User: What is the target here?

Reply: It is rat prolactin-3C1, a member of the prolactin family. The site is a largely hydrophobic patch across neighboring helices, bordered by loops and positively charged side chains.

User: The target sequence is: TPYDQMSNEELYDNLLSCSHRTHVVARKMYKILDLNVAERRCFKNKRNNTCHTTSTHTAKTNEDLLKVIISVSNAWIYPLKMLIPAVLTHLGSYDGMMARAIELNYGNQKILEGAKFLLSRIQPGIEENDYPVWSSLKELRSSNKSIHLFAFCKFFYCLRKDTKKIKDYLQILRPNIIKNKW

The starting design, a 92-residue minibinder, is: MKTLDDLIKAAKEAAKYPEYREIGKEYLKIIKEAKDFLNKYIKDQVMESKNNPMDKEEKKELIEFLKELKKQVSDKEIKDKIDKAIKYLESN

Here is the predicted structure of the unmutated complex.
């Protein structure tokens, strides 16, 4: 694979760059929802502060940090694929939204692939972690505008948080990769 | 709607140039996967309705979503699959 030719530092730098771009796109999609689509604010009166993908794990080792990244990225595989028909149907009039949805799918898949490969180098033969499953995405397809707009708000709020978490965890790993030889 | 087909065209155009060839090929791969997912999504909605019958409101919402989705897709094969799914849901 292309990863076989990369040093750990090259692979890590590629992952960090990818995670940064993915988070920027997620942040922009949330901004569009919050400012333009949801008639001013996604959460005017009440915060939804619980995301199905949020983890409270305390990660102390490089393996734990990578396992959390992998778990969160896996948890977004299906929701990001479901985003495609949802954006086409309900957000297609907003310029660039489909391109951003494709970029999010791409970025998440690249993060997952790279994180798995990096973890396999430091702990060969490790089994995949379980990951949280979204209980329902059907609100994204609701014909009721209020319902599907709130669902998009929650989706991108959680995606922005999770992509930031992935980026932050990768940044924590950098000194360990550079100073310690895995 | 032009979004997926326009993205395919842009990715193919980018792949013609050496400095963009790898990125263009990767995007084309992801866009093809997105189209495959749309086909699977449509099939899965029919299969789910067979395994877990919907109430009238859920079925109506799914049909309306599929009708709107059809307006946003230019690929004839996907449109035909959406039509088949709608006909099934309206009949069952």
């Amino acid at each position: 694979t292309p990863y076989d030719q990369m040093s750990n530092e090259e692979l890590y730098d590629n992952l960090l760059s990818c995670s940064h771009r993915t988070h920027v796109v997620a942040r922009k999609m949330y901004k569009i929802l919050d400012l333009n689509v949801a008639e001013r604010r996604c959460f005017k009166n009440k915060r939804n502060n619980t995301c199905h993908t949020t983890s409270t794990h305390t990660a102390k080792t490089n393996e734990d940090l990578l396992k959390v990244i992998i778990s969160v990225s896996n948890a977004w595989i299906y929701p990001l694929k479901m985003l495609i028909p949802a954006v086409l149907t309900h957000l297609g009039s907003y310029d660039g939204m489909m391109a951003r949805a494709i970029e999010l799918n791409y970025g998440n898949q690249k993060i997952l692939e790279g994180a798995k490969f990096l973890l396999s180098r430091i702990q060969p033969g490790i089994e995949e972690n379980d990951y949280p499953v979204w209980s329902s995405l059907k609100e994204l397809r609701s014909s009721n505008k209020s319902i599907h707009l709130f669902a998009f708000c929650k989706f991108f709020y959680c995606l922005r948080k999770d992509t930031k978490k992935i980026k932050d965890y990768l940044q924590i790993l950098r000194p360990n990769i550079i100073k310690n030889k895995w | 709607m032009k979004t997926l087909d326009d993205l395919i065209k842009a990715a193919k155009e980018a792949a013609k140039y050496p400095e963009y060839r790898e990125i263009g090929k990767e995007y084309l791969k992801i866009i093809k996967e997105a189209k495959d997912f749309l086909n699977k999504y449509i099939k899965d909605q029919v299969m789910e309705s067979k395994n877990n019958p919907m109430d009238k409101e859920e079925k109506k919402e799914l049909i309306e979503f599929l009708k709107e989705l059809k307006k946003q897709v230019s690929d004839k094969e996907i449109k035909d699959k959406i039509d088949k799914a709608i006909k099934y849901l309206e009949s069952n």

How do they fit together?

Reply: All structures and binding effects here are computed estimates, with no experimental test behind them. Binder helix 2 lies across target M82, I84, P85, I102 and Y106. Binder helix 3 covers target P85, L88, T89 and H90 and reaches K138 and R141. The binder's N-terminal end meets target G92 and M98. This is our initial working design, and every edit names a binder residue.

User: Take A11→T, L62→Q and F65→L. A11, in helix 1, has no stable target contact. In helix 3, L62 touches target R141, and F65 spans target P85, A86, T89, H90 and R141. Is predicted binding worse or better?

Reply: Neither; predicted binding is about unchanged, so the working design stays. T11 makes no lasting contact, Q62 grazes target R141, and L65 meets target T89, H90 and S143. New helix 2 contacts with target Y106 and K110 may offset the missing ring and a lost salt bridge to target K138.

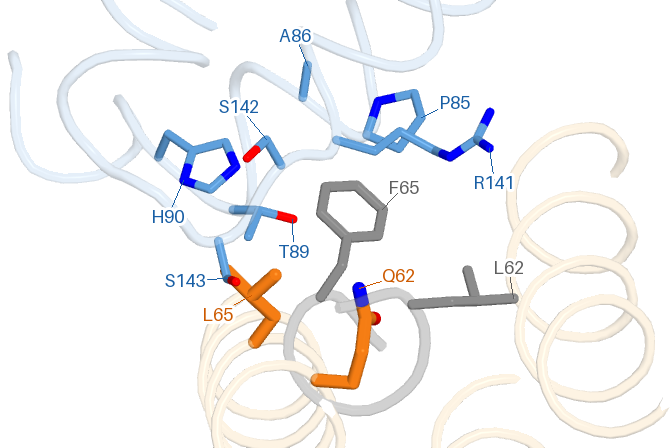
F65→L and L62→Q near target P85, T89, H90 and R141, with old side chains gray, new ones orange and target residues blue. In every panel, a dashed line is a polar contact in that particular model; the description keeps to bonds found in a majority of the models.

User: Is the binder expected to do better with I30→F, F65→H and Q72→R? I30, in helix 2, touches target I102 and Y106. F65 covers the patch around target T89, and Q72, in helix 3, meets target L88.

Reply: No, it is predicted to bind worse, and the edits are dropped. F30 adds target E103, and R72 hydrogen-bonds to the target backbone at L88 and T89, but H65 keeps only target R141. The smaller, more polar ring may cover the patch poorly, though its effect is not isolated.

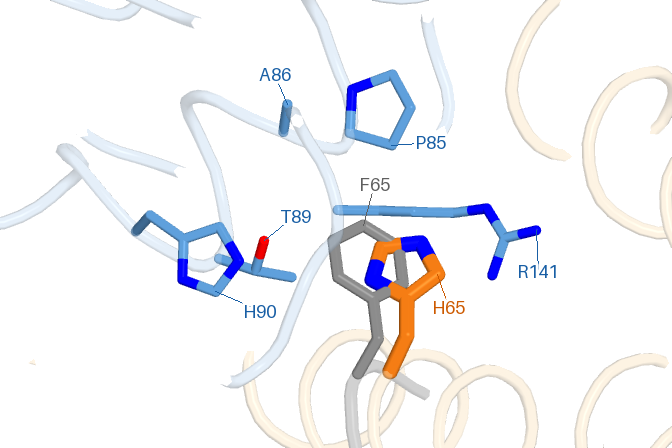
F65→H beside target P85, A86, T89, H90 and R141.

User: I31, in helix 2, only brushes target I102. Is I31→M a gain or a loss?

Reply: Seemingly a loss in predicted binding, so I31 stays. The binder cannot be placed reliably, leaving no contacts to explain it. Perhaps branched isoleucine supports the binder's own packing better than flexible methionine.

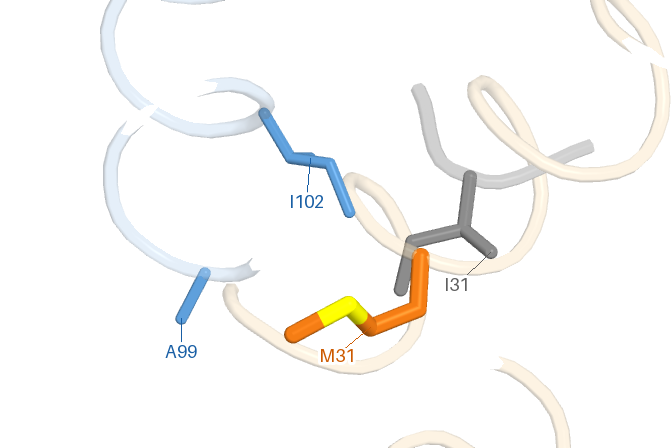
I31→M near target A99 and I102.

User: F37, in helix 2, rests on target K81, M82 and P85. In helix 3, F65 and E68 share target T89. True or false: F37→D, F65→G and E68→D would cost predicted binding.

Reply: True; the predicted loss is large, and the edits are discarded. No dependable bound arrangement emerges. Removing both aromatic rings probably strips hydrophobic cover from target P85, while glycine may also loosen the helix.

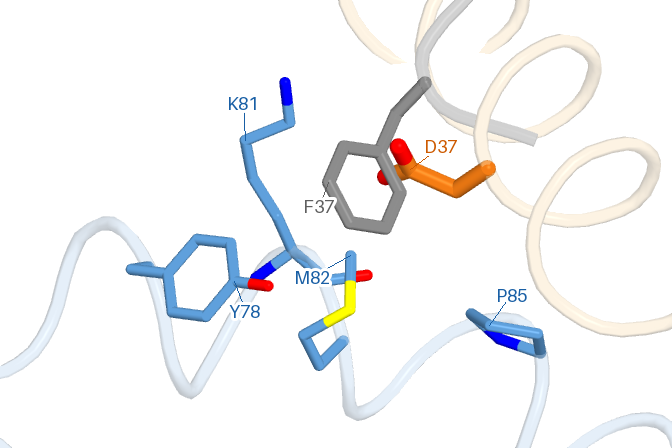
F37→D with target Y78, K81, M82 and P85.

User: I only have budget for designs predicted to improve binding. Y41, in helix 2, lies against target M82 and P85. Does Y41→L qualify?

Reply: It doesn't; modelled binding is flat, and Y41 stays. Leucine touches the same target residues, suggesting that this packing does not require an aromatic ring.

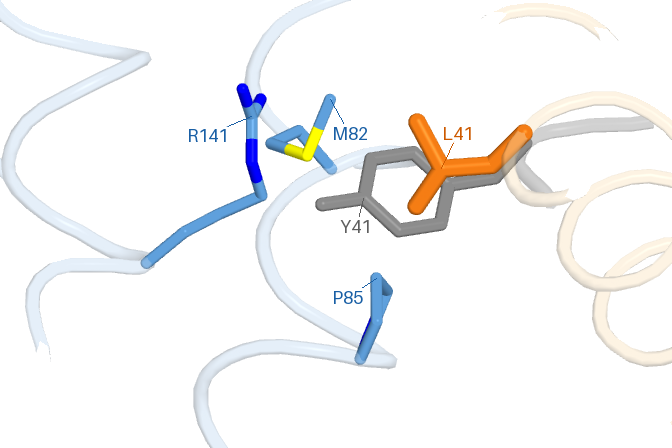
Y41→L beside target M82, P85 and R141.

User: M1, in the binder's opening loop, touches target G92. Is modelled binding worse or better with M1→D?

Reply: Neither, by prediction, so it is not adopted. D1 hydrogen-bonds to the target backbone at G92 and M98 but sits near target D95. Repulsion between the negative charges may cancel the benefit.

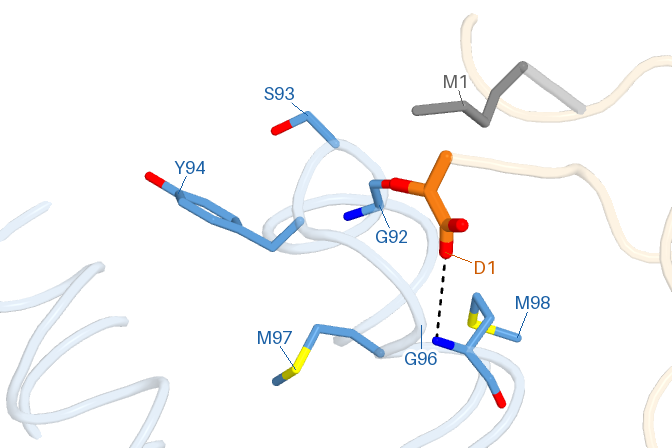
M1→D near target G92, S93 and M98, with the old binder laid onto the new pose.

User: Is the binder predicted to bind better with T3→I, Y41→L and F65→L? T3, in the opening loop, has no regular target partner, while both rings touch target P85 and its surroundings.

Reply: No, predicted binding is far worse, and the working design stands. The pose is too uncertain to read contacts from. Y41→L is tolerated alone, so shrinking both rings may be too much, though F65→L or T3→I could be responsible by itself.

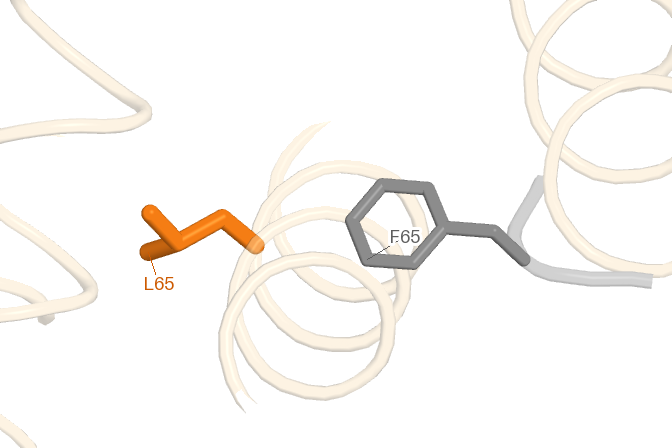
F65→L with the old binder laid onto the new pose and no target residue close enough to draw.

User: L62 leans on target R141. Is L62→M a gain or a loss?

Reply: Seemingly a wash in the predictions, so L62 remains. Methionine also lies against target R141, and either nonpolar side chain probably serves similarly there.

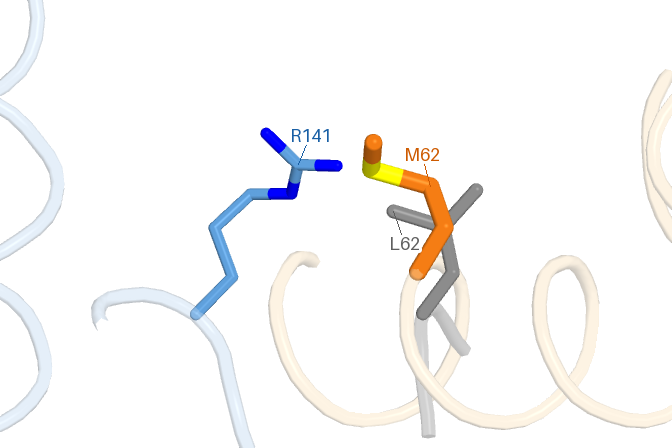
L62→M beside target R141.

User: True or false: I30→Q, N39→L and Q72→R would cost modelled binding. I30 touches target I102 and Y106, N39 in helix 2 has no persistent contact, and Q72 touches target L88.

Reply: False; it gains predicted binding, and all three edits enter the working design. Q30 keeps target Y106, L39 stays off the interface, and R72 spans target L88 and T89. Arginine's reach may help, as may leucine's preference for helices, but no single edit can take the credit.

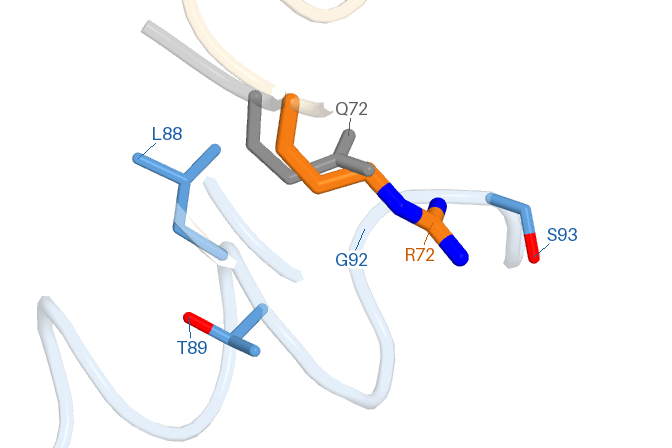
Q72→R near target L88, T89, G92 and S93.

User: That R72 now rests on target L88 and T89. Does R72→E qualify for my budget?

Reply: It doesn't; computed binding falls sharply, so R72 stays. E72 retains only target L88. Backbone carbonyls near the end of this target helix probably favor a positive hydrogen-bond donor over a shorter, negative side chain.

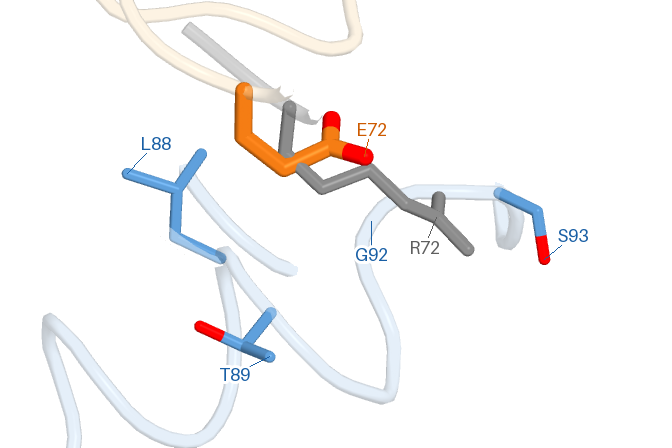
R72→E near target L88, T89, G92 and S93.

User: Is computed binding worse or better with K2→N, L38→V and Y41→D? Loop residue K2 touches target G92. In helix 2, L38 touches target P85, and Y41 target M82 and P85.

Reply: Neither; expected binding is about level, and nothing carries forward. N2 hydrogen-bonds to the backbone of target G96, and V38 keeps target P85. D41 loses target M82 but forms a salt bridge with target R141, plausibly trading packing for charge attraction.

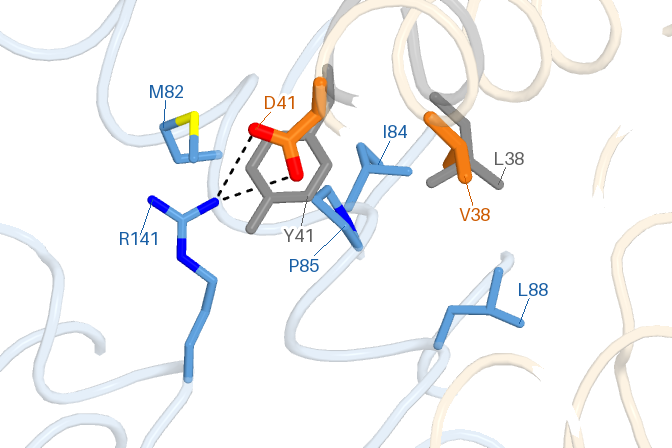
Y41→D and L38→V with target M82, I84, P85, L88 and R141.

User: Is the binder expected to bind better with F65→L alone? The ring still spans target P85, A86, T89, H90 and R141.

Reply: No, the prediction is far worse, so F65 is kept. Leucine only skims target T89, H90 and R141, apparently lacking the breadth to fill this patch. The earlier neutral design containing F65→L has different accompanying residues and contacts, which may compensate there.

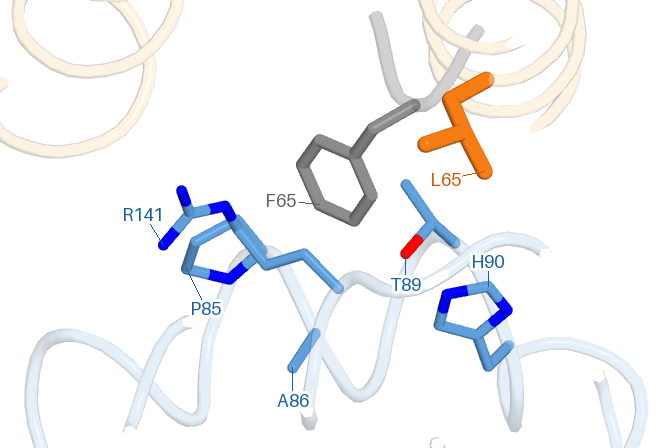
F65→L beside target P85, A86, T89, H90 and R141.

User: A34, in helix 2, sits against target I84 and I102, and L69, in helix 3, against target L88. Are A34→M and L69→T together a gain or a loss?

Reply: Seemingly a large predicted loss, and neither is kept. The binder's placement becomes uncertain. Methionine may overfill a space suited to alanine, or polar threonine may cover target L88 poorly; these possibilities cannot be separated.

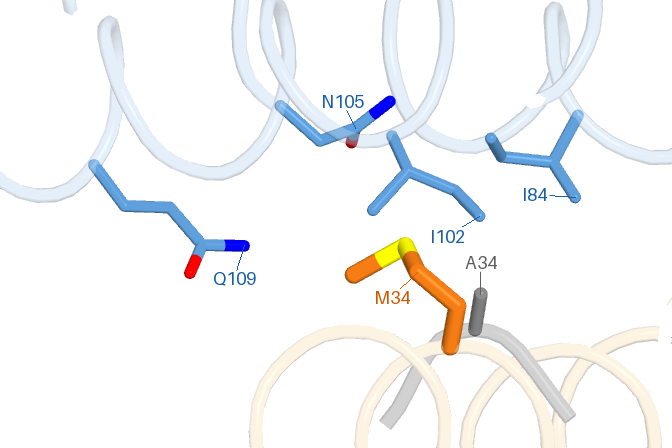
A34→M near target I84, I102, N105 and Q109.

User: I8, in helix 1, makes no sustained target contact. True or false: I8→E would cost predicted binding.

Reply: False; modelled binding improves, and E8 joins the working design. It has no stable target partner either, although binder R72 gains a hydrogen bond to the backbone of target T89. The effect may be indirect; the contacts leave its cause unclear.

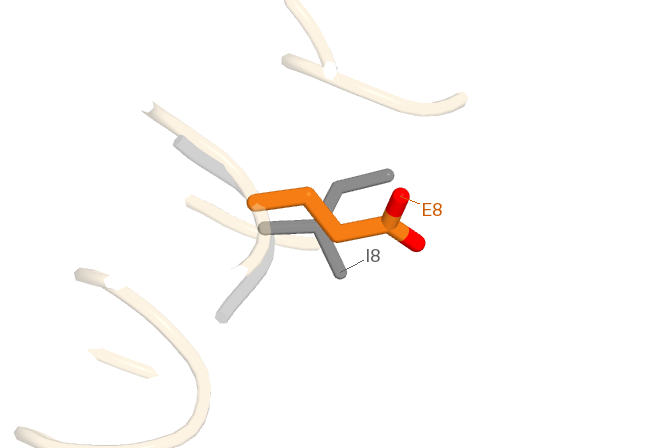
I8→E, with no target residue close enough to draw.

User: Does a design with F37→Q, E58→W and R72→L merit my budget? F37 touches target Y78, K81, M82 and P85. E58, in helix 3, pairs with target K138, and R72 hydrogen-bonds to the target backbone at L88 and T89.

Reply: It doesn't; predicted binding drops steeply, and the edits are set aside. There is no trustworthy pose. Giving up aromatic packing, a salt bridge and hydrogen bonds together probably removes too much support.

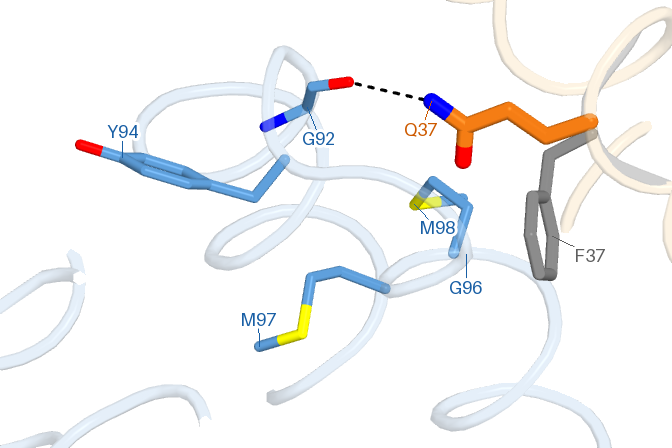
F37→Q near target G92, Y94 and M98, with the old binder laid onto the new pose.

User: A15 in helix 1 and R21 in helix 2 both lack regular target contacts. Is expected binding worse or better with A15→M and R21→K?

Reply: Neither; the estimate hardly moves, and the working design stays. Both new residues remain off the interface. Binder M1 picks up target G92 and S93 while binder R72 loses target T89, possibly an even exchange.

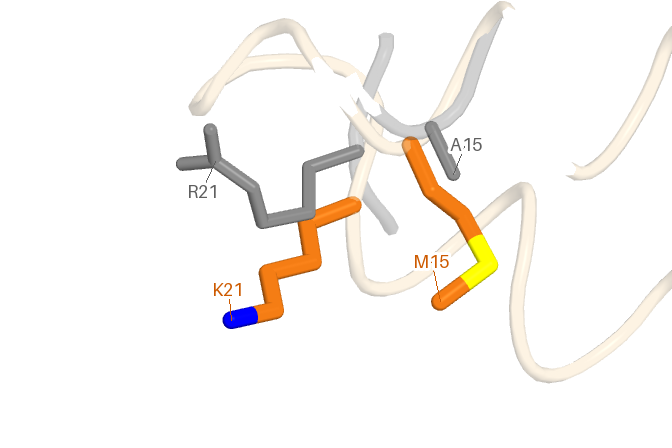
A15→M and R21→K, with no target residue close enough to draw.

User: Is the binder predicted to bind better with M1→S, F37→K and Q45→V? M1 grazes target D95 and G96, F37 covers the patch around target K81 and M82, and Q45, in helix 2, hydrogen-bonds to target R141.

Reply: No, it is predicted to bind far worse, so none is retained. The bound position is unresolved. Lysine may be repelled by target K81, and valine cannot replace glutamine's hydrogen bond, but the blame cannot be assigned.

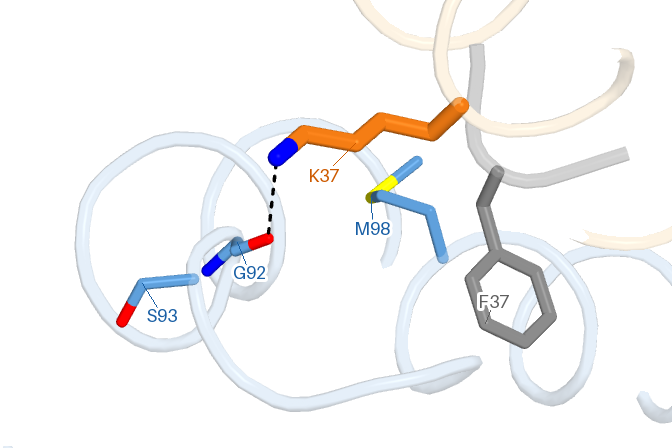
F37→K near target G92, S93 and M98, with the old binder laid onto the new pose.

User: Are M1→L and L4→I a gain or a loss? M1 lightly touches target D95 and G96, and L4, in helix 1, rests on target M98.

Reply: Seemingly a gain in predicted binding, and both join the working design. The backbone of L1 hydrogen-bonds to target D95 and G96, while I4 only brushes target L88, M98 and I102. Together they may seat the binder's N-terminus better against the target loop.

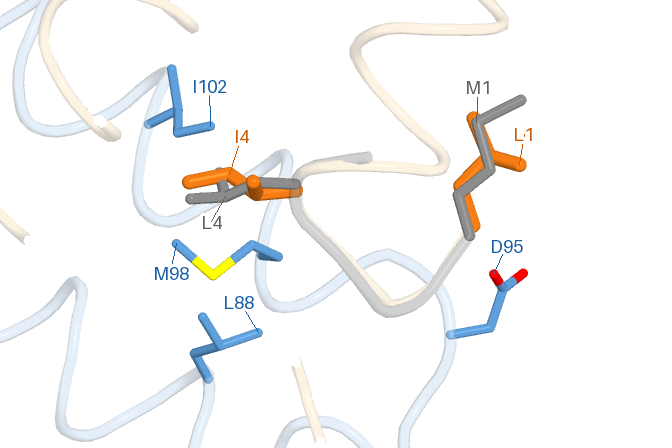
L4→I and M1→L with target L88, D95, M98 and I102.

User: True or false: Q30→I, Y41→F and E48→D, all in helix 2, would cost predicted binding. Q30 touches target Y106. Y41 contacts target M82, P85 and R141, hydrogen-bonding to that arginine. E48 has no steady partner on the target.

Reply: True, some predicted binding is lost, and the working design stands. I30 regains target I102, D48 stays clear, and F41 keeps the packing without the hydrogen bond. The missing hydroxyl might matter, but earlier neutral designs lack tyrosine here too, so the other edits may contribute.

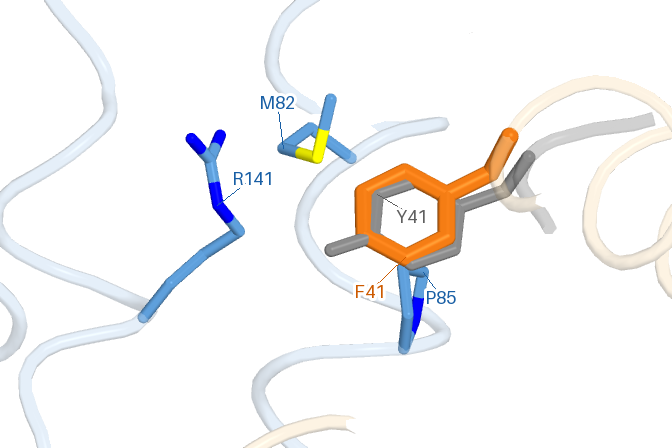
Y41→F beside target M82, P85 and R141.

User: Which design is best overall?

Reply: The one carrying M1→L, L4→I, I8→E, I30→Q, N39→L and Q72→R. It is predicted to bind far better than the start, with a confidently modelled interface.

Its sequence is: LKTIDDLEKAAKEAAKYPEYREIGKEYLKQIKEAKDFLLKYIKDQVMESKNNPMDKEEKKELIEFLKELKKRVSDKEIKDKIDKAIKYLESN

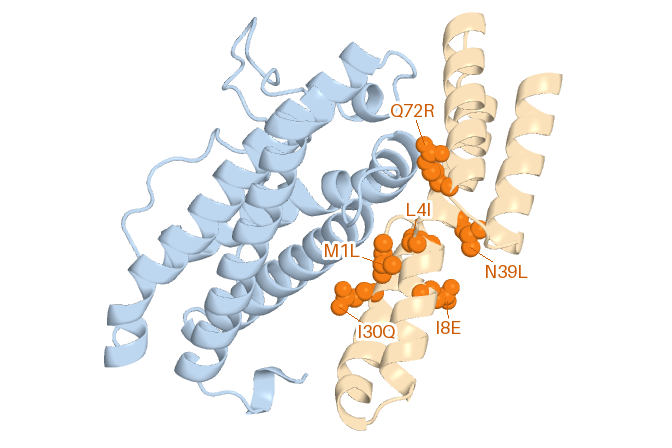
The whole final complex, with the target pale blue, the binder pale orange and side chains that differ from the start as orange spheres.

User: What does this target want from a binder?

Reply: The predictions favor a hydrophobic center around target P85. Binder F65 supplies a broad aromatic face, and leucine alone cannot replace it. Binder F37 also appears to need its ring, though it is only ever changed alongside other residues. A small binder A34 against target I84 and I102, with nonpolar binder L38 and L69 nearby, completes the center.

At the rim, they favor complementary polar groups: binder R72 by target L88 and T89, and a binder N-terminal backbone bonded to target D95 and G96. The best model also pairs binder E58, E61 and E26 with target K138, S142 and Y106, respectively. Binder positions 41 and 62 tolerate some variety, and glutamate at 8 helps from outside the interface.

They argue against shrinking the rings at binder positions 37 and 65 or making them polar, against negative charge at 72 or methionine at 31, and against combining a bulkier 34 with a polar 69.